# Substitutions in a minibinder against a Sphingomonadales cyclase/dehydrase

Target, a cyclase/dehydrase from Sphingomonadales: MFTVENSISLSAPLARVWRVLVDVDRYRDWRPSVGLESDPADPKRLLYTYWRPGWADPVISADARVVRLERPCRFAWRVGIKGLLQIEEGFYLEKSPEGTRLTHRLSCWGIGSWLGFVMRPFLRRRLVRTGGSLARHLRRGTVISRYTQRNARPL

Starting binder: FKLLYFLFMSFLKLVFFYQQVKNVLRVFKKKKKKGGPDPEEFKKLLKALIRHHRNSMRHFFRNFLRDDDDDDDERYRYRYRSFSFARLLFRAAR

Predicted structure:
Amino acid sequence: MFTVENSISLSAPLARVWRVLVDVDRYRDWRPSVGLESDPADPKRLLYTYWRPGWADPVISADARVVRLERPCRFAWRVGIKGLLQIEEGFYLEKSPEGTRLTHRLSCWGIGSWLGFVMRPFLRRRLVRTGGSLARHLRRGTVISRYTQRNARPL
Amino acid sequence: FKLLYFLFMSFLKLVFFYQQVKNVLRVFKKKKKKGGPDPEEFKKLLKALIRHHRNSMRHFFRNFLRDDDDDDDERYRYRYRSFSFARLLFRAAR
Repeated sequence: MFTVENSISLSAPLARVWRVLVDVDRYRDWRPSVGLESDPADPKRLLYTYWRPGWADPVISADARVVRLERPCRFAWRVGIKGLLQIEEGFYLEKSPEGTRLTHRLSCWGIGSWLGFVMRPFLRRRLVRTGGSLARHLRRGTVISRYTQRNARPL
Repeated sequence: FKLLYFLFMSFLKLVFFYQQVKNVLRVFKKKKKKGGPDPEEFKKLLKALIRHHRNSMRHFFRNFLRDDDDDDDERYRYRYRSFSFARLLFRAAR
């Protein structure tokens, strides 16, 4: 078993970061290689899909299950098969003086996890990229909101 | 490094193919409860899953040979082709 994580500081308020993270059907708006799709009949079921840029078909499609939804600070899901390979991906929020501290964590279990352990640099790179994309998305939302407000009120 | 990436992704695809086989069995179990499943429907669904997995592996292998190192490159729009089978199975296995 092993864990890879990346921690970043975000200037957005915790509640705003939380709303973006739990809005799983909108992940493609800010996370370009990963899509999530909720099941209206069972909100804890997610369809996790991974693409490489430029590829027509997804590389990975997997059933995931929400294992942690502790509003407003902990959201995690798990994919895989018990014993063979399980991967838990989670987001953990803390309030900070500048806004929000986000920890993005990936944990792997099972006999097959040793191959993921060898691939730790790749997994860490993915976590870093996801954090950067989220930060850019939150900044763009702030800038767009201010811009739209000014244009809608001729001052 | 590319070989390790190929092995890792291939392993993940195999693990999740096995998960999809379990979903096919779950769909079959649901139909058994609702009035008698048709074994031929089960065979059709399993064949479709195997074909889907084969096609996915073929595309992955061909794209790996092209050596596209652009995880960070967002110049190209994603093309959403038929991943409807995964969605269909996900919804059906609920």

All structures and effects on binding described here were computed, and none has been tested experimentally.

## 1. Asp70Val

Asp70Val left predicted binding essentially unchanged, and the starting design was kept. The binder's loop residue Asp70 had formed a salt bridge with target Arg52, whereas valine only grazed Arg52 and Pro53. That charge pair therefore appeared dispensable.

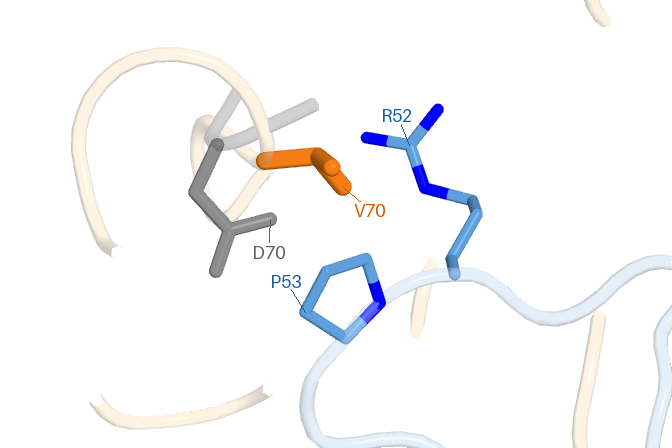
Asp70Val is shown beside target Arg52 and Pro53, with the old side chain gray, the new one orange and target residues blue. In every panel, a dashed line is a polar contact in that particular model; some don't hold up in repeat predictions, and the text doesn't count them.

## 2. Ala93Val

Ala93Val, in helix 3, was predicted to boost binding and became the best design so far. Alanine had brushed target Arg45, and valine lightly touched Asp63 as well. Elsewhere, binder Gln19 gained packing on target Ile81, and binder Arg26 no longer lay near the similarly charged Arg45. These indirect changes may have mattered more than valine's own faint contacts.

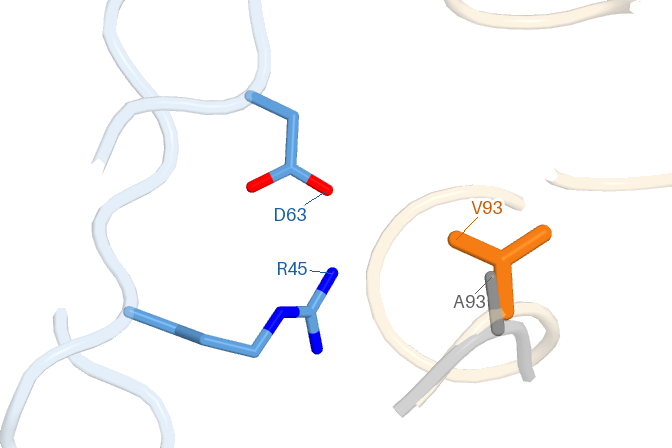
Ala93Val is shown with target Arg45 and Asp63.

## 3. Ala86Lys

Ala86Lys came out behind in the prediction and was discarded. In helix 3, alanine had scarcely reached target Leu47 and Ser61, while lysine packed against Ser61. Although contacts formed elsewhere, binder Phe8, Met9 and Lys13 lost packing on target Phe122, Tyr50 and Ile60, respectively, suggesting that the longer side chain disturbed the seating of helix 1.

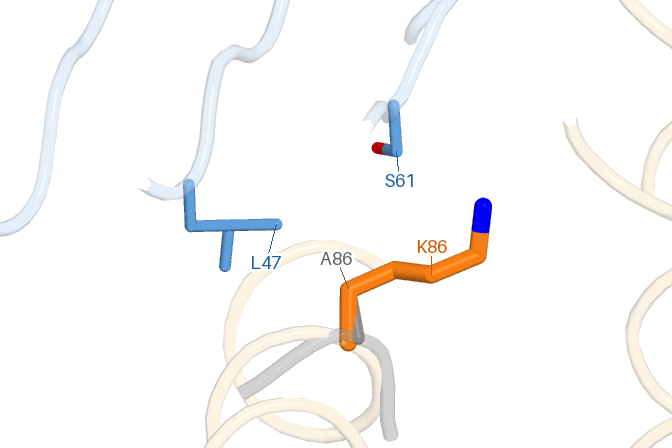
Ala86Lys appears with target Leu47 and Ser61.

## 4. Phe1Ser

Phe1Ser outperformed the best design so far in silico and was carried forward. The terminal phenylalanine had only skimmed target Met119 and Phe122, and serine made no lasting contact. Binder Val15 gained packing on target Leu85 and binder His59 on target Asp57, while other contacts lapsed. A polar residue may have suited this loosely engaged end, but the contacts offered no clear explanation.

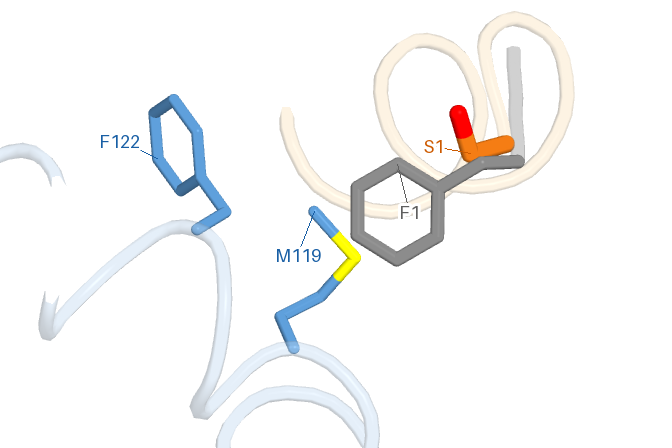
Phe1Ser is drawn with target Met119 and Phe122.

## 5. Phe16Ser, Tyr80Arg and Val93Lys

Together, Phe16Ser, Tyr80Arg and Val93Lys were predicted to bind far worse and were dropped. In helix 1, Phe16 had packed against the hydrophobic target residues Ile60, Ala62 and Val79; serine instead hydrogen-bonded to the Ser61 backbone. The binder's loop residue Tyr80 had rested on target Arg28 and Trp51, where arginine found no stable contact. Lys93 barely reached target Arg45. Lost aromatic packing was a plausible cause, though no substitution could be singled out.

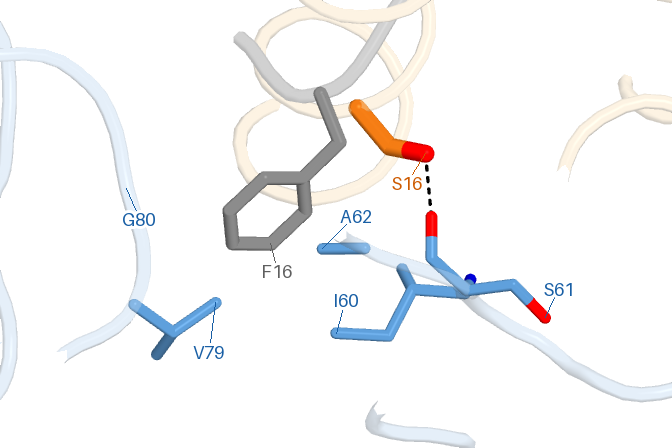
Phe16Ser is shown among target Ile60, Ser61, Ala62, Val79 and Gly80.

## 6. Lys13Glu, Phe16Tyr and Gln19Met

The design combining Lys13Glu, Phe16Tyr and Gln19Met underperformed severely in silico and was rejected. It could not be placed reliably on the target, so its contacts were unknown. Previously, binder Lys13 and Gln19 had hydrogen-bonded to the backbone of target Val59 and Asp63, respectively. Glutamate and methionine side chains cannot donate such bonds, and tyrosine may have brought a hydroxyl into the hydrophobic site of binder Phe16. Any of these changes could have contributed.

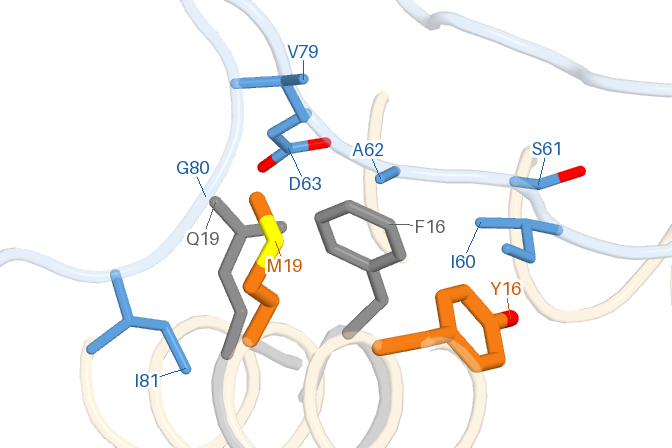
Gln19Met and Phe16Tyr appear near target Ile60, Ala62, Asp63, Val79 and Ile81.

## 7. Arg66Asn

Arg66Asn made no appreciable difference to predicted binding and was not retained. Neither side chain at this helix 2 position engaged the target consistently, which probably explained the tolerance.

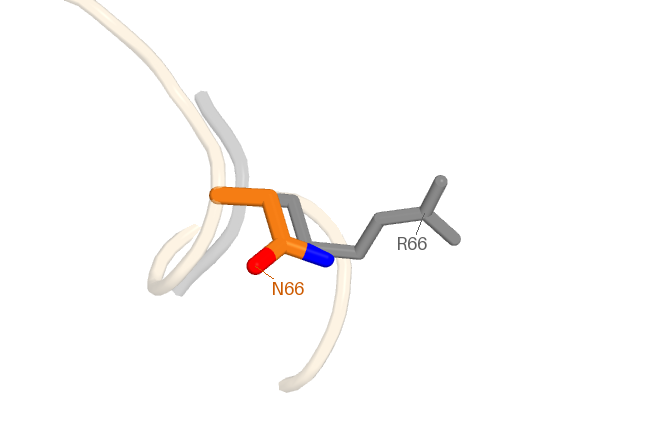
Arg66Asn is shown with no target residue close enough to draw.

## 8. Tyr18Leu

With Tyr18Leu, the design came out level in the prediction, and the best design so far stood. Tyrosine in helix 1 had packed on target Ile81, whereas leucine only brushed Ile81 and Leu84. The ring seemed inessential, although new contacts, including a salt bridge from binder Glu74 to target Arg136, may have compensated.

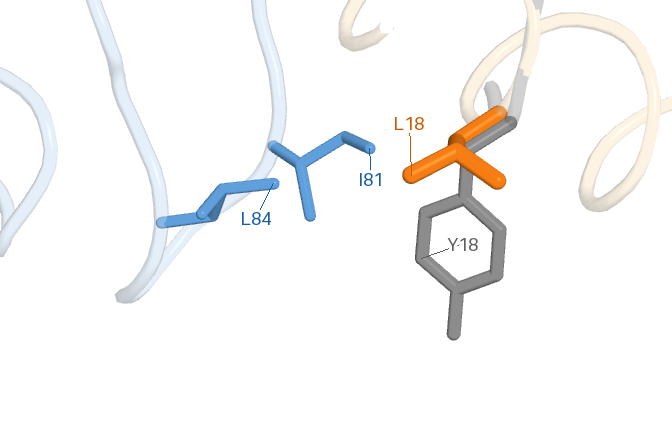
Tyr18Leu is drawn with target Ile81 and Leu84.

## 9. Leu7Ile

Leu7Ile performed about equally in silico and was set aside. Isoleucine in helix 1 packed against target Leu115, which leucine had hardly touched, but neighboring binder Phe8 lost its packing on target Leu123. One hydrophobic contact may simply have replaced another.

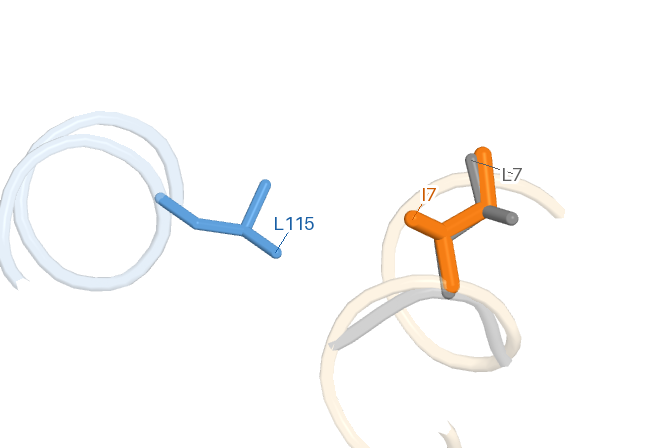
Leu7Ile appears beside target Leu115.

## 10. Gly36Lys, Met57Gln and Phe64Leu

Gly36Lys, Met57Gln and Phe64Leu jointly came out ahead in the prediction, and all were carried forward. Binder positions 36, in a loop, and 57, in helix 2, made no persistent target contact before or after. Leu64, also in helix 2, packed on target Trp55, which phenylalanine had only grazed. Binder Tyr5 gained packing on target Met119, while the salt bridge from binder Arg91 to target Glu37 disappeared. A closer fit against Trp55 was a possible explanation, but Phe64Leu was not tried alone.

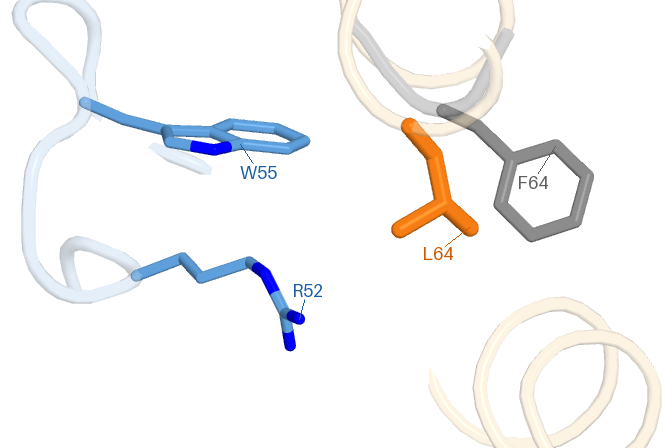
Phe64Leu is shown with target Arg52 and Trp55.

## 11. Phe8Met, Asp67Glu and Tyr78Ile

Combining Phe8Met, Asp67Glu and Tyr78Ile neither boosted nor diminished predicted binding, and none was kept. In helix 1, Met8 preserved phenylalanine's packing on target Met119 and Phe122 but lost Leu115, Gly116 and Leu123. In the binder's loop, Glu67 retained aspartate's salt bridge to target Arg52 and hydrogen bond to Trp55, while Ile78 packed on target Gly54 and Ala56 instead of Pro32. The new loop contacts may have offset the reduced helix packing.

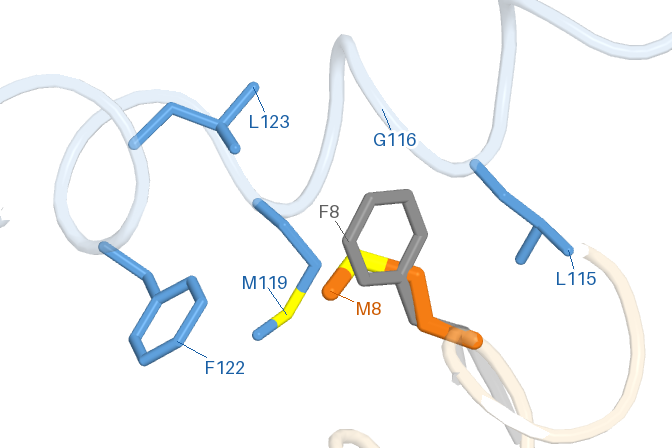
Phe8Met is drawn among target Leu115, Gly116, Met119, Phe122 and Leu123.

## 12. Asp67Glu

Alone, Asp67Glu was predicted to bind about as well as the best design so far and was not adopted. Glutamate kept the salt bridge with target Arg52 and the packing on Trp55, but not the hydrogen bond to Trp55. Either acidic side chain appeared adequate here.

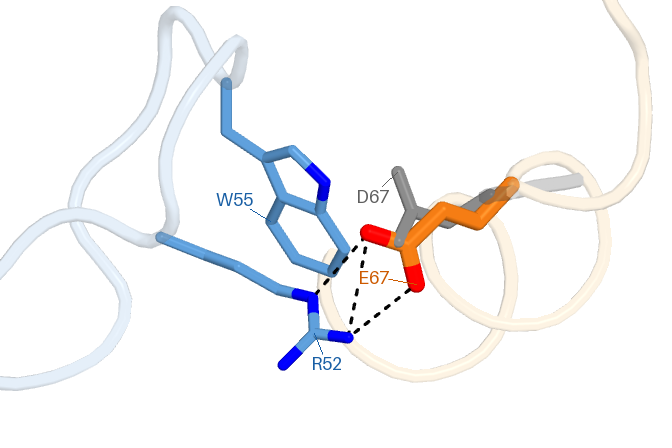
Asp67Glu appears with target Arg52 and Trp55.

## 13. Lys13Asp, Asp67Met and Arg94His

Lys13Asp, Asp67Met and Arg94His together were predicted to diminish binding sharply and were discarded. Binder Asp13 lost lysine's hydrogen bond to the target Val59 backbone, and Met67 let go of target Arg52 and Trp55. At the binder's C-terminus, arginine had formed a salt bridge with target Asp39 and packed on Asp39 and Ala41, which histidine merely brushed. Each substitution removed a polar interaction, so their individual costs could not be separated.

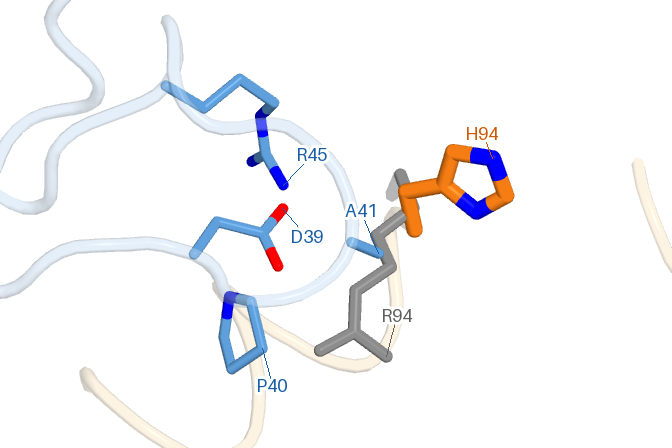
Arg94His is shown with target Asp39, Pro40, Ala41 and Arg45.

## 14. Phe16Ala, Asp72Ile and Phe83Tyr

The combination of Phe16Ala, Asp72Ile and Phe83Tyr underperformed in silico and was dropped. Ala16 hardly reached target Ile60 and Ala62, where phenylalanine had packed. In the binder's loop, Ile72 exchanged aspartate's salt bridges with target Arg125 and Arg129 for packing on Pro53, and Tyr83 lay against target Thr49 and Trp51 instead of Pro58 and Ser61. The new packing apparently did not make up for the lost interactions.

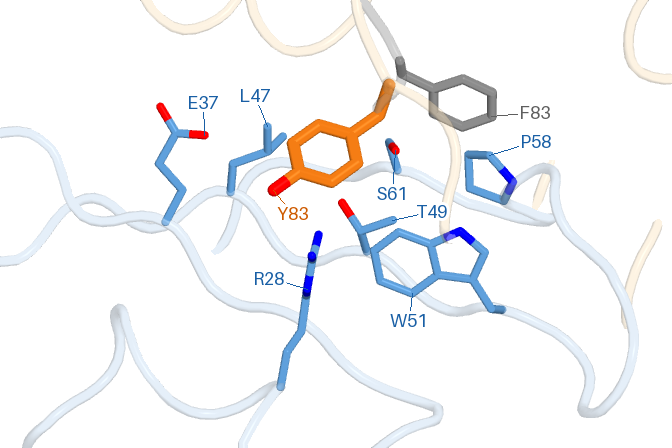
Phe83Tyr is drawn near target Leu47, Thr49, Trp51, Pro58 and Ser61.

## 15. Arg94Trp

Arg94Trp came out far behind in the prediction and was rejected. Tryptophan only skimmed target Asp39 and Arg45, losing the salt bridge to Asp39 and the packing on Asp39 and Ala41. This isolated substitution suggested that arginine's charge and reach outweighed any repulsion from target Arg45, consistent with the histidine variant in design 13.

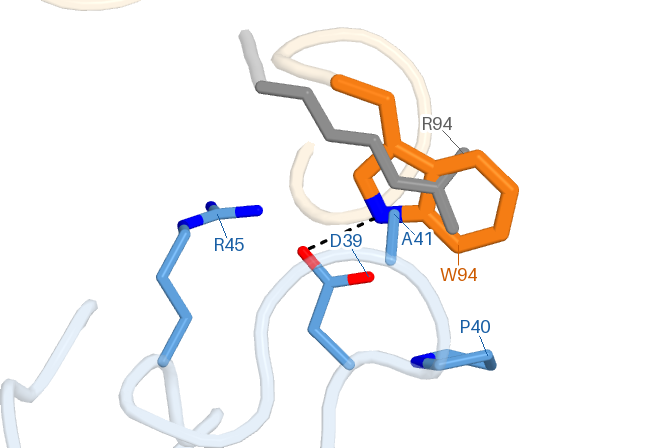
Arg94Trp appears with target Asp39, Pro40, Ala41 and Arg45.

## 16. Phe60Leu, Tyr80Arg and Ala86Gly

With Phe60Leu, Tyr80Arg and Ala86Gly, the design was predicted to bind much worse and was not kept. In helix 2, Leu60 still packed on target Trp55 but lost Val59. Binder Arg80 again gave up tyrosine's packing on target Arg28 and Trp51, perhaps repelled by Arg28. Gly86 touched target Leu47 and Ser61 as lightly as alanine had, but may have destabilized helix 3. Tyr80Arg was shared with design 5, making it a suspect, although it was never isolated.

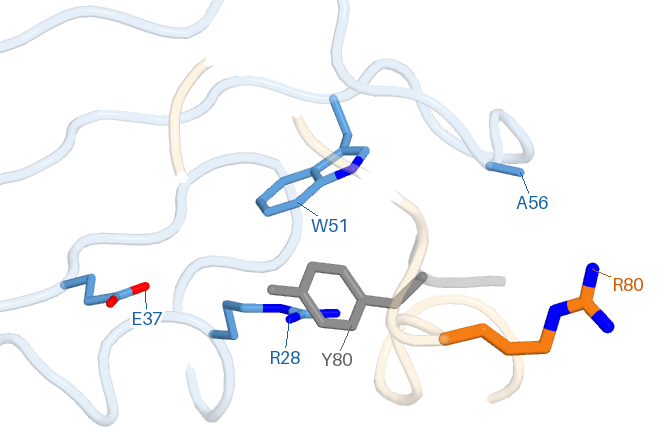
Tyr80Arg is shown with target Arg28, Glu37, Trp51 and Ala56.

## Final design and preferences of the target

Design 10 was the best overall and was predicted to bind far better than the starting design. It carried Phe1Ser, Gly36Lys, Met57Gln, Phe64Leu and Ala93Val.

Final binder: SKLLYFLFMSFLKLVFFYQQVKNVLRVFKKKKKKGKPDPEEFKKLLKALIRHHRNSQRHFFRNLLRDDDDDDDERYRYRYRSFSFARLLFRAVR

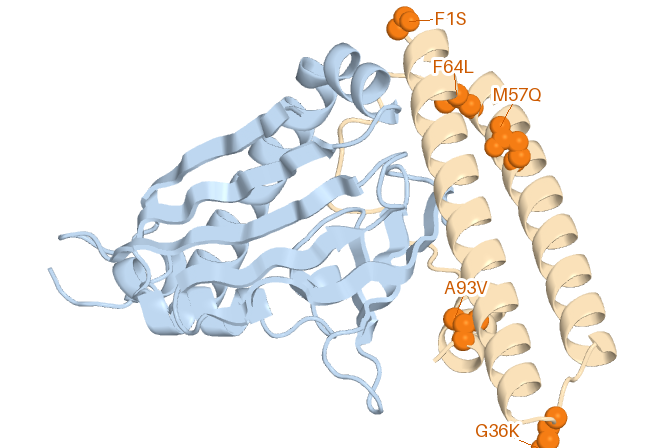
The final complex is shown with the target pale blue, the binder pale orange and the substituted side chains as orange spheres.

The predictions favored a hydrophobic face on binder helix 1, with Leu4, Tyr5, Phe8 and Phe11 along the target helix spanning Gly112 to Leu123, and Phe16 against target Ile60, Ala62 and Val79. Hydrogen-bond donors at binder positions 13 and 19 engaged the target backbone. Binder Phe60 and Leu64 packed on target Trp55, binder Tyr80 on target Arg28 and Trp51, and binder Phe90 on target Arg45 to Leu47. Acidic binder residues at 67 and 72 complemented target Arg52, Arg125 and Arg129, while the clearest preference was for binder Arg94 opposite target Asp39. Serine at binder position 1 and valine at 93 were also favored, and positions 7, 18, 66 and 70 tolerated the changes tried.

The predictions argued against tryptophan at binder position 94 and lysine at 86. Less conclusively, because these occurred only in combinations, they disfavored acidic residues at 13, replacement of Phe16 and arginine at 80.